# Shaping a nanobody against a Weissella helix-turn-helix protein

A methionine, flanked in sequence by a lysine and an arginine, gave this site its character: a flexible, oily side chain between positive charges. It belonged to the target, a DNA-binding helix-turn-helix protein from Weissella, of which the sequence below may be one domain. All structures and binding outcomes here were computed, not measured.

Target: MQLGEKITKLRQKMRMNQGEFARLIHVHQSTVSRYERNHIRPDTDTLLILSSLAEVSIHEFLSNRGE

Starting nanobody: EVQLVESGGGLVQPGGSLRLSCAASGSISKFTLTAWYRQAPGKGRELVAGIIARHIIRYADSVKGRFTISRDNAKNTLYLQMNSLRPEDTAVYYCAFYRLSRETDEPTQYWGQGTLVTVSS

Folding the sequences together gives this model.
């Protein structure tokens, strides 16, 4: 599973739309859309927040293994 | 099932302070996000402050420096200390707790009924 798909799955598990999720992780809504489509990669600070929300390490969050 | 009950709202003058509490009927340590939201009349609900995982804290820009979120896992309570209140802080404040669904149909989010904060002279 690519990183963008993991981000989409995380957001959907939290039942947030992209705007709500963008405010939570402190980015613009368009940035969330670009993350989810794999157009841009989150920076290290954002990856820490995402992995913390997903309750896994950054290494595990970045892995290509899907569940 | 976890139930959330907010308290501490009320009428306060500009510049005043209020402390909101959100008491949970069960353990809150399992939630990946514990947060306060607010909804002013005629507006959408917005994030005010949240605690992600153990101690990652996020604030809306409009409340940064004036509000402080905290929680007490032993008392299963989330708090919001609101200082330097302004009329634009007038809203119904809700607590919300989120966890990731694992292998069941259990709810991933829980919401309180809200507590009204009115800031007016």
């Amino acid at each position: 599973m690519q990183l963008g798909e993991k981000i989409t799955k995380l957001r959907q598990k939290m039942r947030m739309n992209q705007g709500e999720f963008a405010r939570l992780i402190h980015v613009h809504q368009s940035t969330v859309s670009r993350y989810e489509r794999n157009h841009i990669r989150p920076d290290t600070d954002t990856l820490l927040i995402l992995s913390s929300l997903a309750e896994v390490s950054i290494h595990e969050f970045l892995s290509n293994r899907g569940e | 099932e976890v139930q959330l009950v907010e308290s501490g709202g009320g009428l306060v003058q500009p510049g005043g302070s209020l402390r909101l509490s959100c008491a949970a009927s069960g353990s809150i340590s399992k939630f990946t996000l514990t947060a306060w939201y607010r909804q002013a009349p005629g507006k959408g609900r917005e994030l005010v402050a949240g605690i992600i995982a153990r101690h990652i804290i996020r604030y809306a820009d409009s409340v940064k420096g004036r509000f402080t979120i905290s929680r007490d896992n032993a008392k299963n309570t989330l708090y919001l200390q609101m200082n330097s209140l302004r009329p634009e802080d007038t809203a119904v404040y809700y607590c919300a707790f989120y966890r990731l669904s694992r292998e069941t149909d259990e709810p991933t989010q829980y919401w309180g009924q809200g507590t009204l904060v009115t800031v007016s002279s």

That methionine, M14, initially met the binder's L33 in CDR1 and Y98 in CDR3. The target's L24, I49 and L53 offered further hydrophobic surface. Each mutant was built on the working design, the best so far, and judged against it.

## T32L and I52Y

The binder was changed by T32L and I52Y, and predicted binding suffered. T32 had hydrogen-bonded to the backbone of target L53 and touched E55, while I52 in CDR2 had rested against target L24, S52 and L53. Leucine lacks threonine's hydroxyl and tyrosine needs more room than isoleucine, so either could have hurt, but the mutant could not be placed reliably. The starting design stayed.

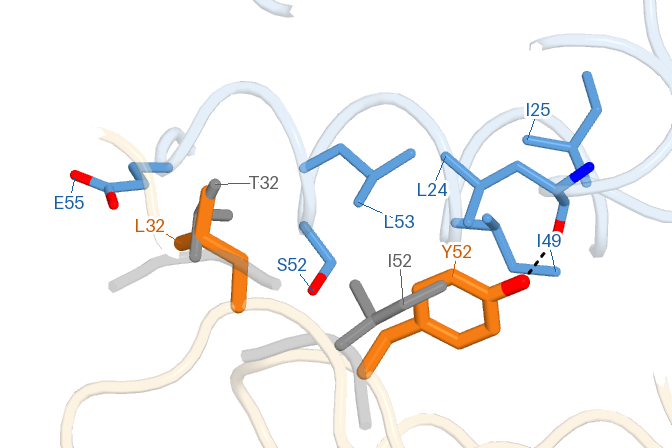
T32L and I52Y, with old side chains in gray, new ones in orange, and target L24, I25, I49, S52, L53 and E55 in blue. The close-ups each come from a single predicted structure, whose polar contacts are dashed; the text follows the consensus of the predictions, so the two can differ.

## A53I and L100V

A53I with L100V was expected to weaken binding. The binder's A53 had grazed target S52, and L100 had leaned on target K13 and A54. With no trustworthy model of the new complex, neither mutation could be singled out. The pair was dropped.

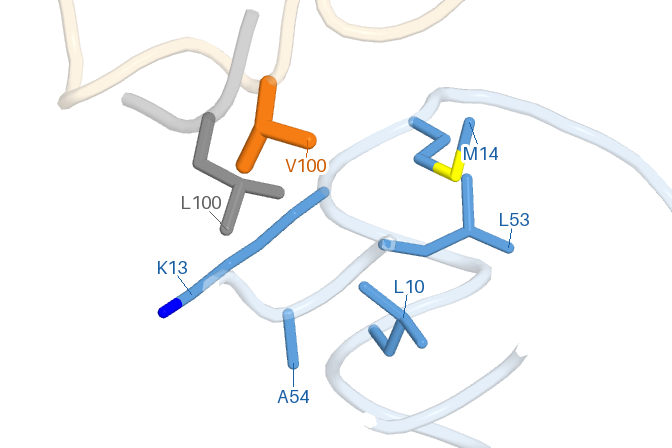
L100V beside target L10, K13, M14, L53 and A54.

## P107A

With P107A, the modelled complex seemed more tightly bound. The CDR3 proline had made no lasting contact, whereas alanine lay against target K13 and formed a hydrogen bond with it, backbone to backbone. The binder's S101 also gained a backbone hydrogen bond to K13, R102 formed a salt bridge with target E60, and L100 exchanged target A54 for M14. Proline restricts the backbone and has no amide hydrogen, so replacing it plausibly let the loop settle onto the target. This became the working design.

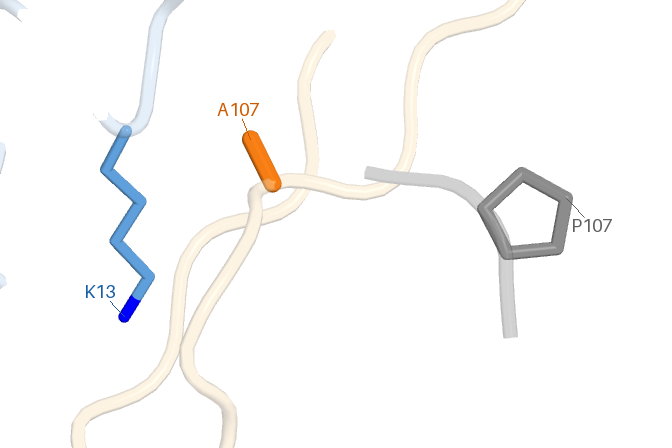
P107A at target K13, with the old binder laid onto the new pose.

## L100V

L100V, now alone, was likely an improvement and was kept. Both leucine and valine touched target M14, so the contacts did not explain the gain. The earlier loss with this mutation may have reflected its partner, A53I, or the proline then still in the loop.

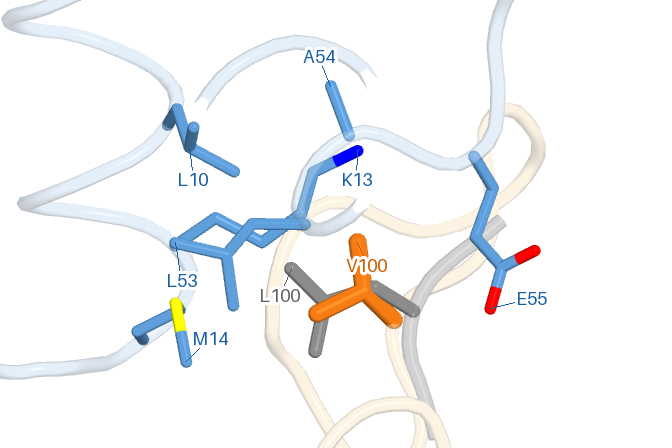
L100V among target L10, K13, M14, L53, A54 and E55.

## A107I

The binder received A107I, and a severe impairment of binding was predicted. Alanine had held its backbone against that of target K13, but the isoleucine mutant found no dependable placement. A bulky side chain branching near the backbone may have prevented that close approach. Alanine stayed.

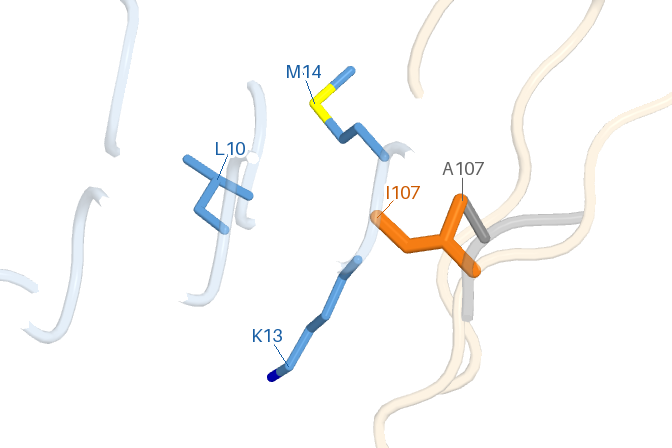
A107I near target L10, K13 and M14.

## A53S

A53S was expected to improve binding and joined the working design. Serine, like alanine, only brushed target S52, although in CDR3 the binder's V100 gained contact with target E55. The added hydroxyl showed no hydrogen bond to the target, so the benefit may have been indirect.

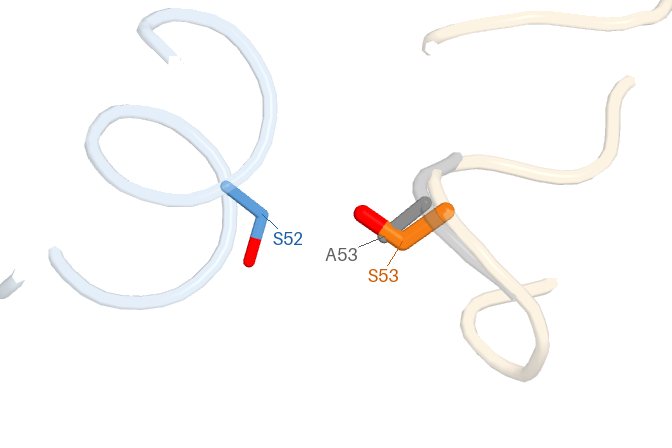
A53S next to target S52.

## R102Y and Q109Y

With R102Y and Q109Y, the modelled complex seemed far more loosely bound. R102 had touched target V56 and paired with E60; tyrosine lay instead against target M1, K6, K9 and A54. Position 109 traded a hydrogen bond to the backbone of target M14 for one to R15. Despite some new contacts elsewhere, V100 left target A54 and E55, and framework residue D61 lost its hydrogen bond to target H26. Removing the charge pair was a plausible cause, though not an isolated one. Both mutations were discarded.

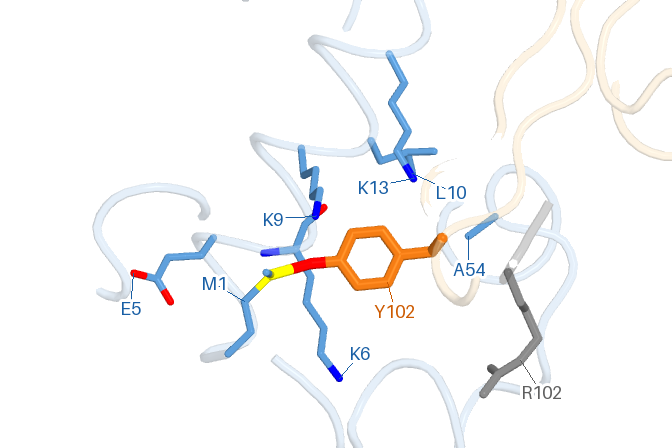
R102Y with target M1, E5, K6, K9, L10, K13 and A54, the old binder laid onto the new pose.

## R58F and A107V

R58F with A107V was likely a major setback and was not kept. Binder position 58 shifted from target I49 to L24. V107 touched target K13 and M14 but lacked alanine's backbone hydrogen bond to K13, and those from S101 and T104 vanished too, as did the bond from D61 to target H26. The binder's D105 gained a salt bridge and a backbone hydrogen bond with K13, evidently too little to compensate. As with isoleucine, branching at 107 may have unseated the loop, though R58F could have contributed.

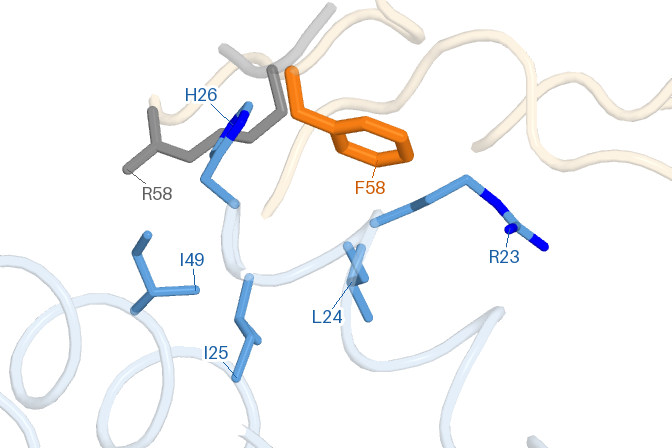
R58F near target R23, L24, I25, H26 and I49.

## I52L and R102Y

The binder was altered by I52L and R102Y, and predicted binding fell sharply. L52 preserved isoleucine's contacts with target L24 and L53. Y102 gave up target V56 and E60 for K6 and A54, bonding to the latter's backbone, while the binder's E103 came close to the similarly negative E60. Hydrogen bonds from T32 to target E55 and from D61 to target H26 also broke. Both R102Y mutants thus fared badly, suggesting that E60 favored a positive partner, although each carried another mutation. The working design stood.

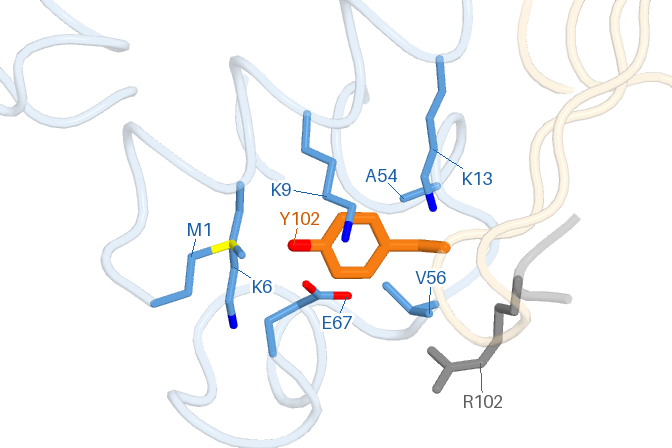
R102Y among target M1, K6, K9, K13, A54, V56 and E67.

## V100A

V100A was expected to weaken binding greatly. Valine had spanned target M14, A54 and E55, whereas alanine merely skimmed K13, L53 and E55. The bond from D61 to target H26 was again lost. A lone methyl group was probably too small to fill the space between these stretches of the target, so valine was retained.

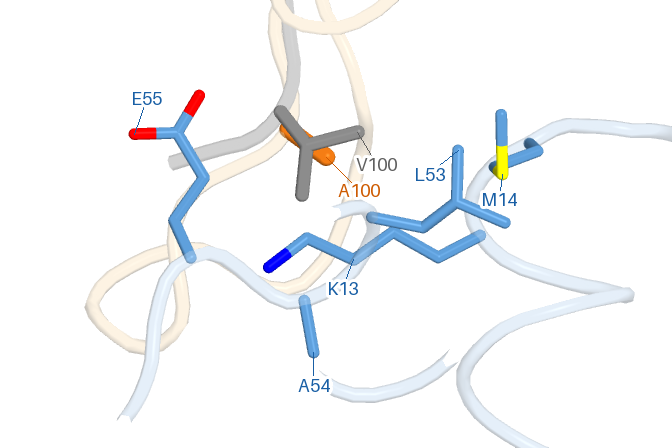
V100A facing target K13, M14, L53, A54 and E55.

## T104S

With T104S, the modelled complex seemed about as tightly bound. Either residue made a backbone hydrogen bond to target K13, an interaction that apparently had no need of threonine's methyl group. The working design kept T104.

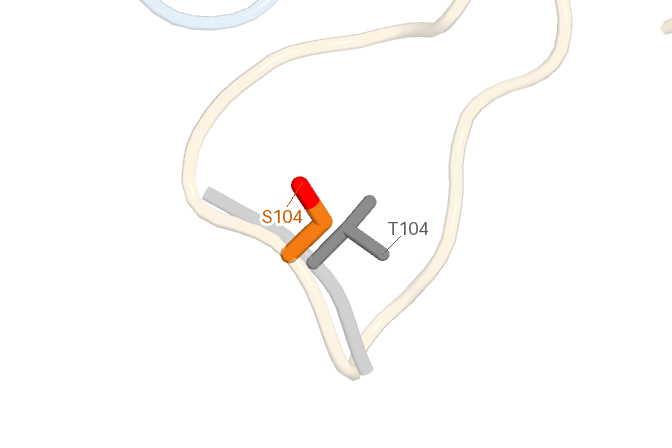
T104S, with no target residue close enough to be drawn.

## S53D and E106D

S53D with E106D was likely a setback and was set aside. The shorter acid at binder position 106 maintained the salt bridge to target R15. D53 made fuller contact with target S52 than serine had, but brought negative charge near target E55. Repulsion there was the more obvious explanation, although the mutations were not separated.

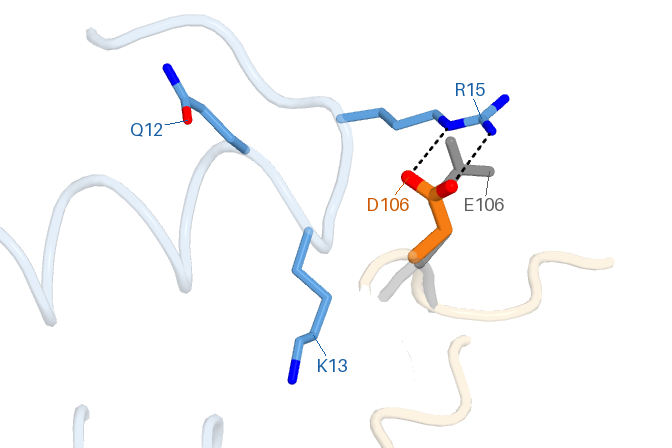
E106D beside target Q12, K13 and R15.

## L33R

The binder was changed by L33R, and a large loss of predicted binding followed. Leucine had sat against target L24, and the arginine mutant yielded no credible bound arrangement. Burying a charge against this oily surface would probably be costly, because arginine must shed water without gaining a polar partner. Leucine stayed.

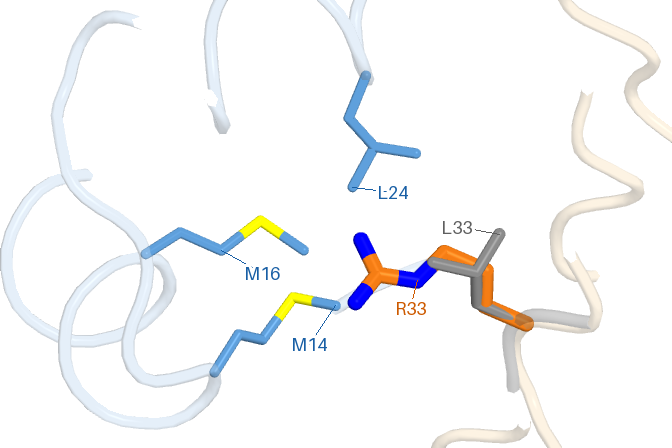
L33R near target M14, M16 and L24, with the mutant laid onto the earlier design's pose.

## R99K and S101Y

R99K with S101Y was expected to improve binding, and both were carried forward. R99 had found no steady partner, but lysine formed a salt bridge with target E55, so the same charge on a different side chain behaved differently. Y101 kept serine's backbone hydrogen bond to target K13. The new charge pair was the visible gain, but a contribution from tyrosine could not be excluded.

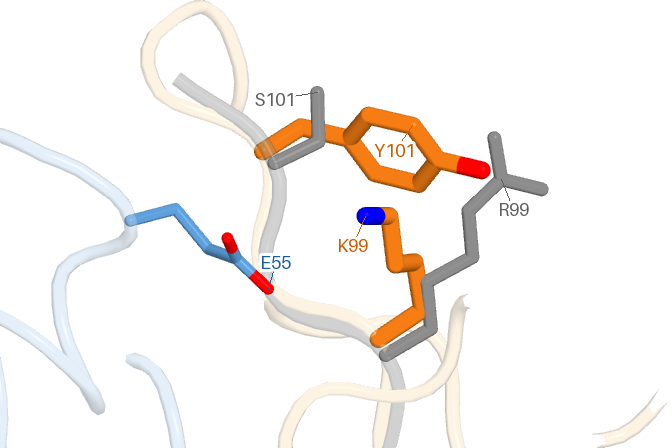
R99K and S101Y with target E55.

## Y98W and T108D

With Y98W and T108D, the modelled complex seemed more tightly bound, and this became the working design. Tryptophan covered target M14 and M16 as tyrosine had, and added a hydrogen bond to the M14 backbone. Its broad ring suits methionine, and its ring NH can donate to a carbonyl. The binder's Q109 switched its hydrogen bond from that backbone to target R15, and I52 regained target S52. D108 grazed R15, where threonine had made no stable contact. Neither mutation could take sole credit.

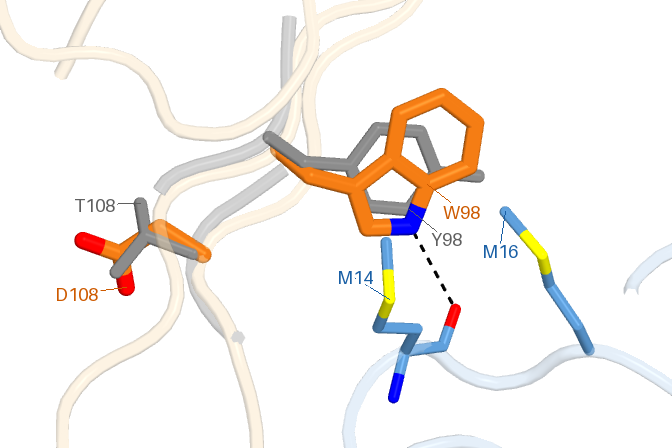
Y98W and T108D with target M14 and M16.

## R58I and E106W

R58I with E106W was likely a wash and was not adopted. Binder position 58 moved from target I49 to L24, and W106 only brushed target K13 and R15, forfeiting glutamate's salt bridge to R15. Either that bridge was worth little or the mutations offset each other. The similar move by F58 earlier now looked less suspect than its partner, A107V.

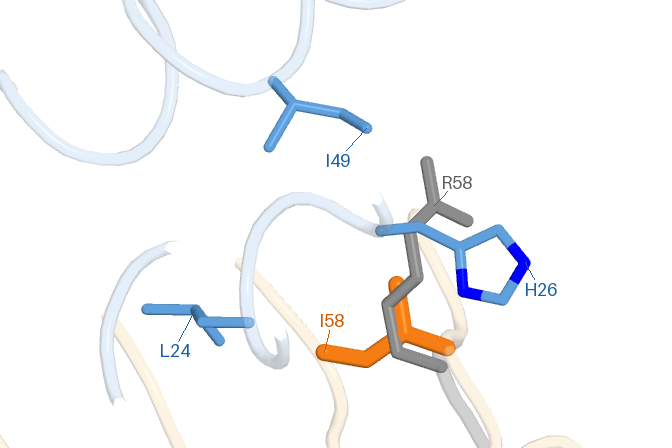
R58I near target L24, H26 and I49.

## D105P

The binder took on D105P, with no net effect on predicted binding. Aspartate and proline both made only glancing contact with target K13, and the binder's I56 lost touch with target I49. Proline was apparently tolerated at this point in the loop, but the working design kept D105.

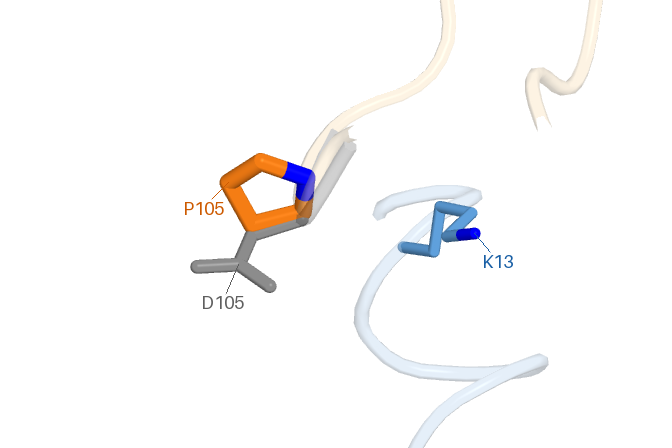
D105P beside target K13.

## What this target wanted from a binder

The best design carried A53S, Y98W, R99K, L100V, S101Y, P107A and T108D. It was predicted to bind far better than the starting nanobody, and its interface was modelled with confidence.

Best design: EVQLVESGGGLVQPGGSLRLSCAASGSISKFTLTAWYRQAPGKGRELVAGIISRHIIRYADSVKGRFTISRDNAKNTLYLQMNSLRPEDTAVYYCAFWKVYRETDEADQYWGQGTLVTVSS

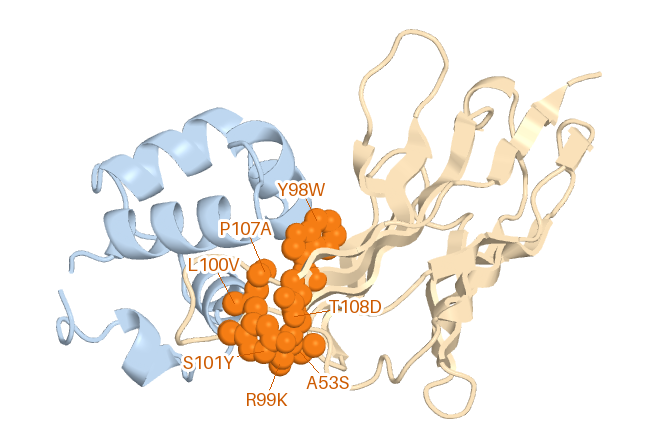
The whole final complex, with the target in pale blue, the binder in pale orange and side chains that differ from the start as orange spheres.

The predictions favored a CDR3 that held target K13 through backbone hydrogen bonds from positions 101, 104 and 107. Alanine suited 107 better than proline, and mutants with branched side chains there fared much worse. Target M14 was best served by valine at 100, where alanine seemed too small, and by an aromatic ring at 98. The binder's L33, L47 and I52 supplied hydrophobic cover for target L24, and a small, neutral serine was preferred at 53.

Around this core, the favored design paired K99 with target E55 and R102 with target E60, while T32, D61 and Q109 hydrogen-bonded to target E55, H26 and R15, respectively. Binder positions 58 and 104 to 106 appeared more forgiving. The predictions argued against arginine at 33, bulk at 107 and truncation at 100. Less certainly, since these came in paired mutations, they also disfavored an acid at 53 and the loss of arginine at 102.